The target was Protein yippee-like from Tremellales, with the sequence: MGKQYRVYLAGESVFVCRQCGNHLAVGESVISKQFHGQHGRALLVDHAVNVYCGKADEREMRTGKHTVRDVSCKVCHTVLGWKYDLAYEFEQKYKENKYILEREMITERPEGRRDAKPRIEEVAMLSRRSPA

The starting design was a 70-residue minibinder: DNYSIKDLEDKSMDLAVFLKLNGVKGGKKLFDIVDKLIEKESKDKKKYRRKLKKYLKILMKIFNKVKKAQ

The site lay mostly on target loops. Ile31, Phe35, Phe90 and the helical Tyr94 offered nonpolar surface, while His36, Arg41 and Arg62 formed a polar, positively charged region. Binder helix 1 ran across both, helix 2 met target Ser32 and Gln34, and helix 3 reached target Phe90 and Glu91.

All structures and effects of edits were computed, not measured. Each variant was made from, and compared with, the best design so far, called the template.

## Variant 1: Lys67→Thr

Lys67→Thr, in helix 3, was predicted to disfavor complex formation. Both side chains rested against target Phe90, but binder Phe18 lost its contact with target Glu91. The short, branched threonine may have supported this corner of the interface less well than lysine. The starting design remained the template.

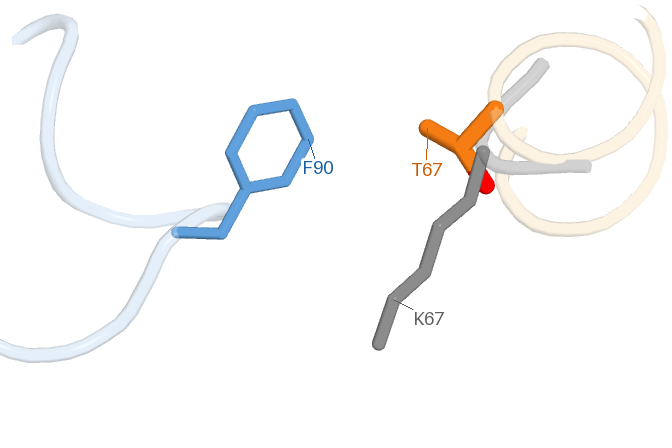
Lys67→Thr beside target Phe90, with the old side chain gray, the new one orange and the target's residues blue. Only one of the repeated predictions is pictured each time, with dashes for its possible hydrogen bonds; only those that persist from model to model count as bonds in the text.

## Variant 2: Phe18→Trp

With Phe18→Trp, in helix 1, predicted binding improved. Tryptophan kept the same target partners as phenylalanine: Phe90, Glu91 and Tyr94. Its larger ring probably covered this aromatic patch more fully. The variant became the template.

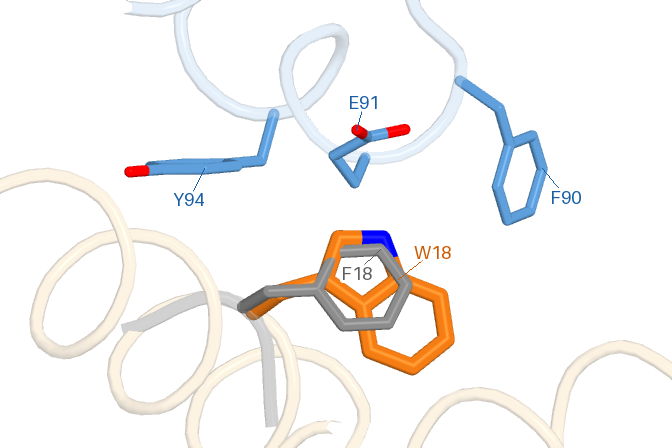
Phe18→Trp with target Phe90, Glu91 and Tyr94.

## Variant 3: Lys6→Met

The Lys6→Met variant was expected to bind more tightly than the template. Both residues, early in helix 1, lay against target His36 and Arg62, but lysine brought a positive charge close to that of the arginine. Methionine, long and flexible but neutral, presumably preserved the packing while relieving the repulsion. The edit was carried forward.

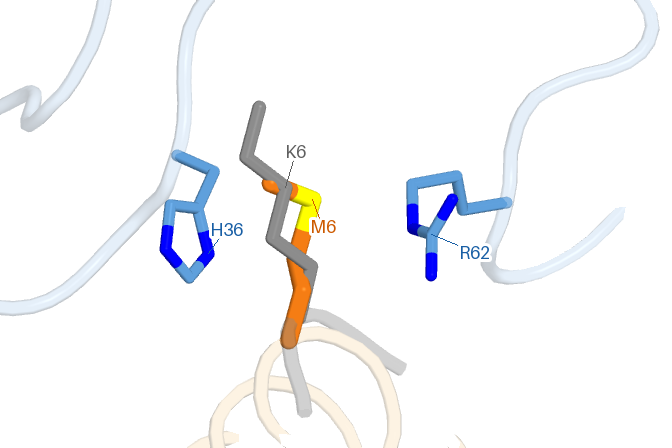
Lys6→Met with target His36 and Arg62.

## Variant 4: Val17→Glu

Val17→Glu, in helix 1, was predicted to disfavor complex formation strongly. Valine had nestled among target Ile31, Phe35 and Tyr94, whereas the variant could not be placed reliably on the target. A carboxylate would probably pay heavily for giving up water among such nonpolar neighbors. Val17 stayed.

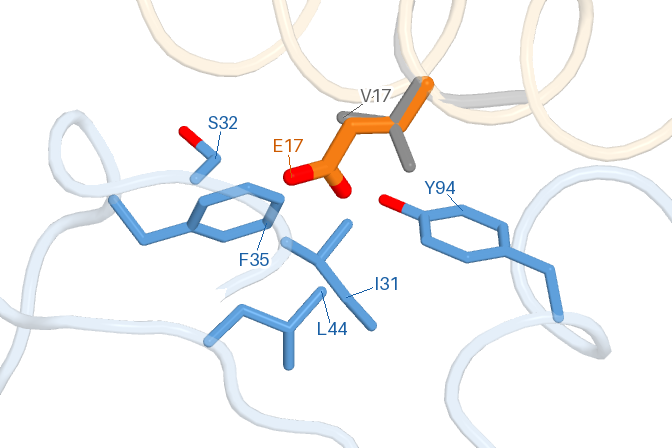
Val17→Glu, laid onto the template's pose, near target Ile31, Phe35 and Tyr94.

## Variant 5: Lys36→Tyr

With Lys36→Tyr, in helix 2, modelled binding held roughly steady. Neither side chain touched the target consistently, which may explain why exchanging a charge for an aromatic ring mattered so little. The edit was not adopted.

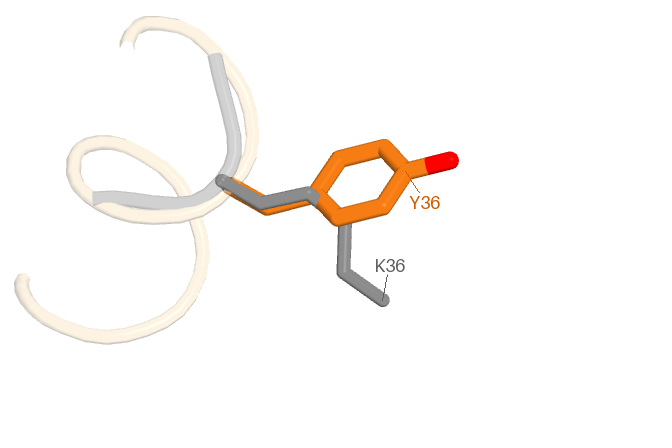
Lys36→Tyr, with no target residue near enough to be drawn.

## Variant 6: Asp7→Glu

The Asp7→Glu variant and the template were expected to bind about equally well. Aspartate, in helix 1, had formed a salt bridge with target Arg62, while the longer glutamate found no lasting partner. That bridge therefore seemed to contribute little, although the negative charge itself was never removed. The template kept Asp7.

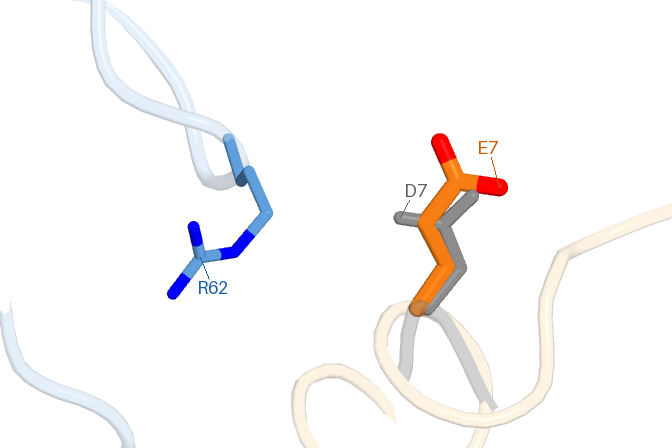
Asp7→Glu beside target Arg62.

## Variant 7: Asp14→Ile

Asp14→Ile, in the middle of helix 1, was predicted to favor complex formation strongly. Aspartate had made hydrogen bonds to target Gln92 and Tyr94 and a salt bridge to Lys95. Isoleucine instead packed against target Thr63, Glu91 and Gln92, with a backbone hydrogen bond to Tyr94. Nearby, binder Asp10 gained contact with target Thr63, and binder Leu15 with target Glu91.

The aspartate's polar bonds may not have repaid the cost of partly burying its charge, whereas a nonpolar side chain apparently let the helix settle more snugly. This variant became the template.

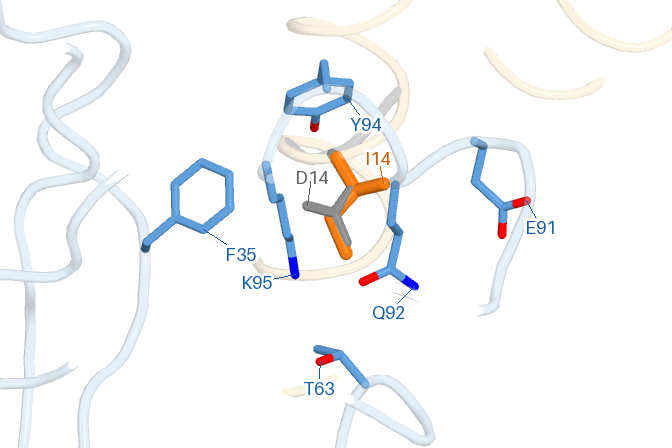
Asp14→Ile with target Phe35, Thr63, Glu91, Gln92, Tyr94 and Lys95.

## Variant 8: Trp18→Phe

With Trp18→Phe, a return to the original helix 1 residue, predicted binding weakened sharply. Tryptophan had covered target Phe90, Glu91 and Tyr94, and without it no dependable arrangement of the complex emerged. This supported the earlier preference for the larger ring, although the contacts did not explain why a residue that had served in the starting design was now so costly. Trp18 was retained.

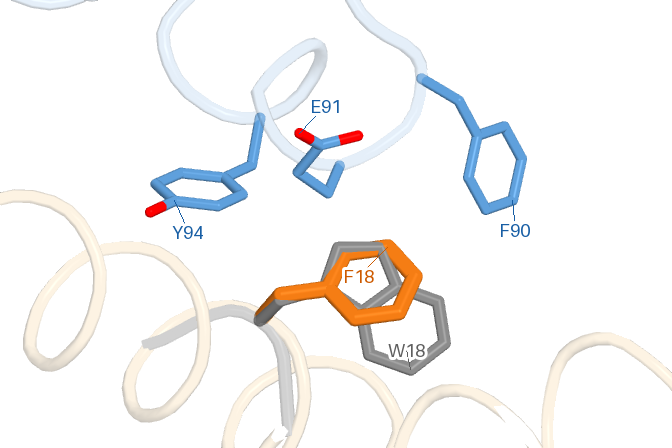
Trp18→Phe, laid onto the template's pose, with target Phe90, Glu91 and Tyr94.

## Variant 9: Asp10→Thr

The Asp10→Thr variant was expected to bind far more weakly than the template. From helix 1, aspartate had touched target His36 and Thr63, hydrogen-bonded to that histidine and formed a salt bridge with Arg62. With threonine, the binder's placement became uncertain. A hydroxyl can form hydrogen bonds, but it probably could not replace a carboxylate serving both histidine and arginine. The edit was discarded.

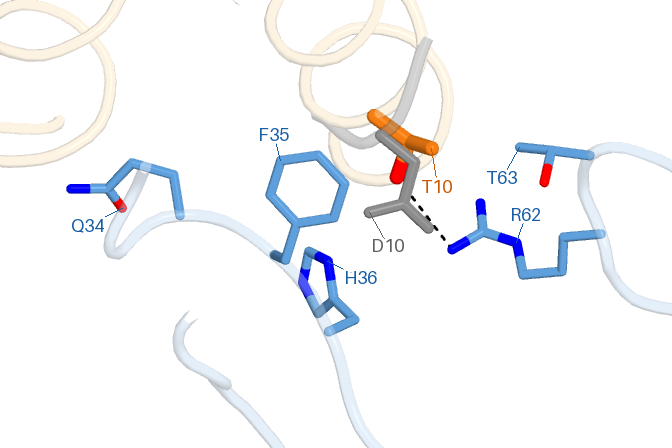
Asp10→Thr near target His36, Arg62 and Thr63.

## Variant 10: Glu41→Arg

Glu41→Arg, in a binder loop, was predicted to leave complex formation essentially unaffected. Glutamate had formed a salt bridge with the target's Arg41, and the edit put two positive charges close together instead. The contacts did not explain this tolerance, though flexible side chains can sometimes turn their charges toward water. The template was unchanged.

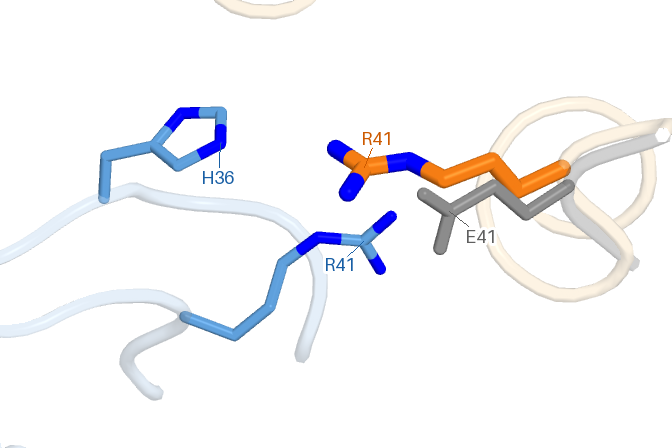
Binder Glu41→Arg with target His36 and Arg41.

## Variant 11: Phe63→Tyr

With Phe63→Tyr, in helix 3, computed binding stayed about level. Phenylalanine had leaned on target Phe90 and Glu91, while tyrosine touched only Glu91. Either ring appeared adequate here, and Phe63 was kept.

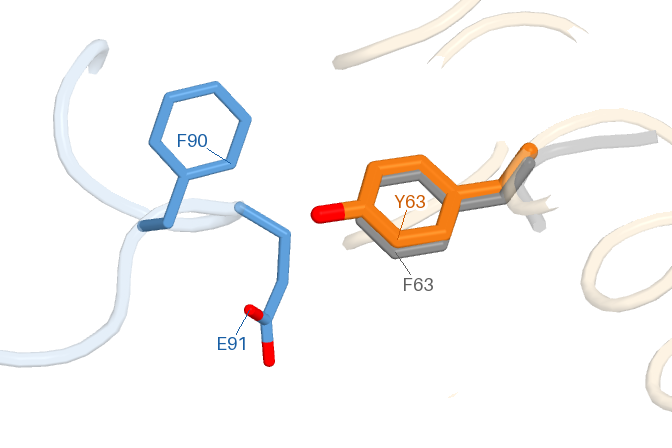
Phe63→Tyr with target Phe90 and Glu91.

## Variant 12: Phe31→His

Relative to the template, the Phe31→His variant was predicted to bind much more weakly. Phenylalanine, in helix 2, had rested on target Ser32, but histidine left the complex without a trustworthy pose. That modest contact hardly accounted for so large a loss. The more hydrophobic phenyl ring may also have helped hold the binder's helices in position. Phe31 remained.

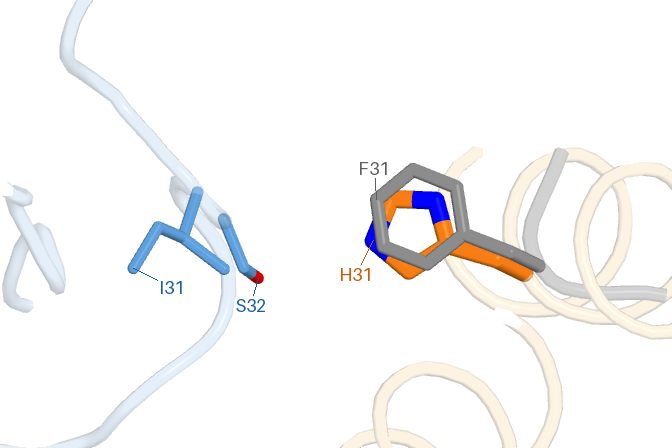
Binder Phe31→His, laid onto the template's pose, with target Ile31 and Ser32.

## Variant 13: Glu41→Ser

The loop edit Glu41→Ser strongly disfavored complex formation in the prediction. Glutamate had paired with target Arg41, whereas the serine variant had no well-defined position on the target. Losing the salt bridge was an insufficient explanation, because arginine had been tolerated here. Perhaps the loop needed a long side chain, or a charged one of either sign. The edit was dropped.

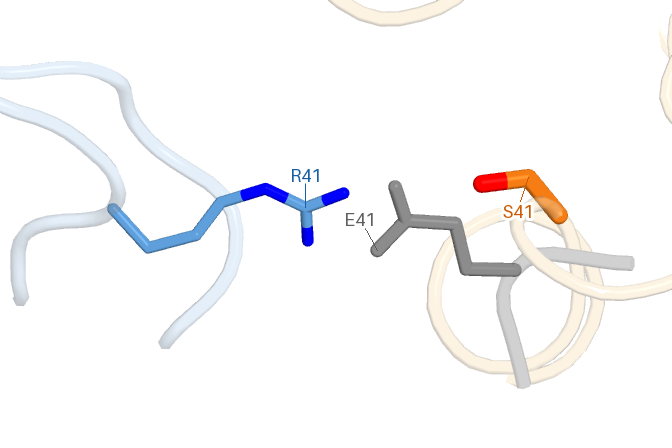
Binder Glu41→Ser beside target Arg41.

## Variant 14: Asp10→Arg

With Asp10→Arg, in helix 1, modelled binding weakened greatly. Arginine lay against target His36 and Arg62, but the hydrogen bond to His36 and the contact with Thr63 disappeared, and like charges replaced the salt bridge. Binder Met6 also lost its packing against target Arg62, as did binder Ile14 against target Glu91. Together with the threonine result, this suggested a specific need for the carboxylate, and Asp10 stayed.

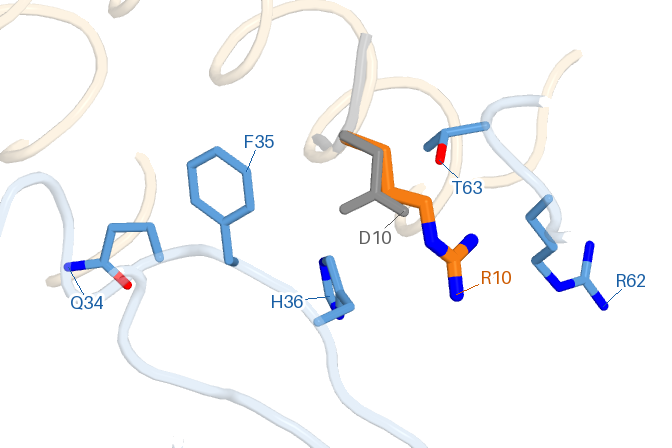
Asp10→Arg near target His36, Arg62 and Thr63.

## Variant 15: Val17→Ile

The Val17→Ile variant was expected to bind more weakly than the template. Like valine, isoleucine reached from helix 1 to target Ile31, Phe35 and Tyr94. Binder Ile14 gained contact with target Lys95, but binder Phe31 parted from target Ser32. The extra carbon may have shifted the binder in a space that valine already filled well. The edit was not kept.

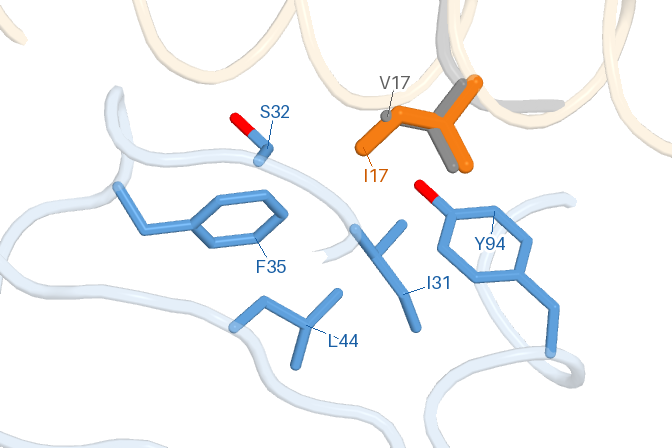
Val17→Ile among target Ile31, Ser32, Phe35, Leu44 and Tyr94.

## Variant 16: Glu39→Ser

Glu39→Ser, in helix 2, was predicted to disfavor complex formation strongly. Glutamate had hydrogen-bonded to target Gln34, which serine only grazed, and binder Asp35 lost its own hydrogen bond to the same glutamine. Serine was probably too short to maintain this polar anchor. Glu39 was retained.

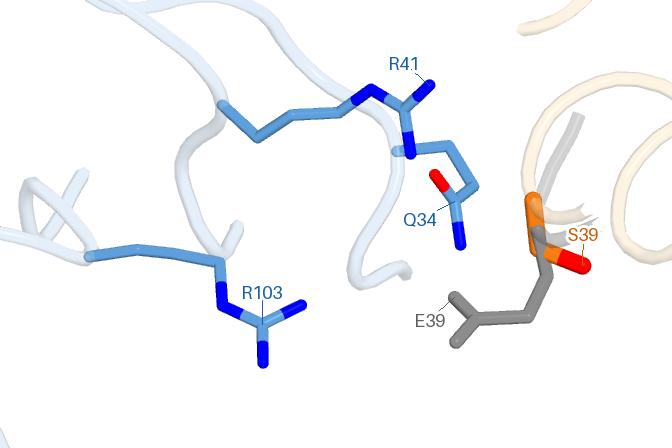
Glu39→Ser with target Gln34, Arg41 and Arg103.

## The final design and the target's preferences

The best design combined Lys6→Met, Asp14→Ile and Phe18→Trp, and was predicted to bind far better than the start, with a confidently modelled interface. Its sequence was: DNYSIMDLEDKSMILAVWLKLNGVKGGKKLFDIVDKLIEKESKDKKKYRRKLKKYLKILMKIFNKVKKAQ

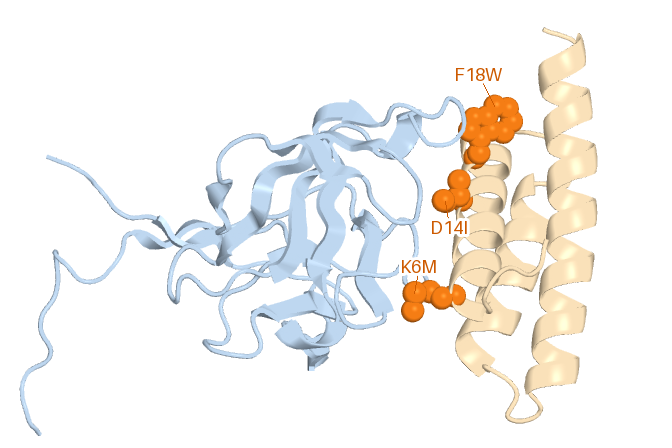
The final complex, with the target pale blue, the binder pale orange and the side chains that differ from the start as orange spheres.

The predictions favored an interface carried by binder helix 1, with nonpolar Ile14, compact Val17 and broad Trp18 gathered around target Tyr94. Toward target His36 and Arg62, they favored the carboxylate of binder Asp10 and an uncharged methionine at position 6. Support came from binder Phe31, from Glu39 reaching target Gln34, and from long, charged side chains at binder positions 41 and 67. Binder positions 7, 36 and 63 tolerated the one alternative tried at each.

The predictions argued against positive charge at binder positions 6 and 10, acidic residues at 14 and 17, extra bulk at 17, a smaller ring at 18, a more polar ring at 31, and short hydroxyl-bearing side chains at 10, 39, 41 and 67.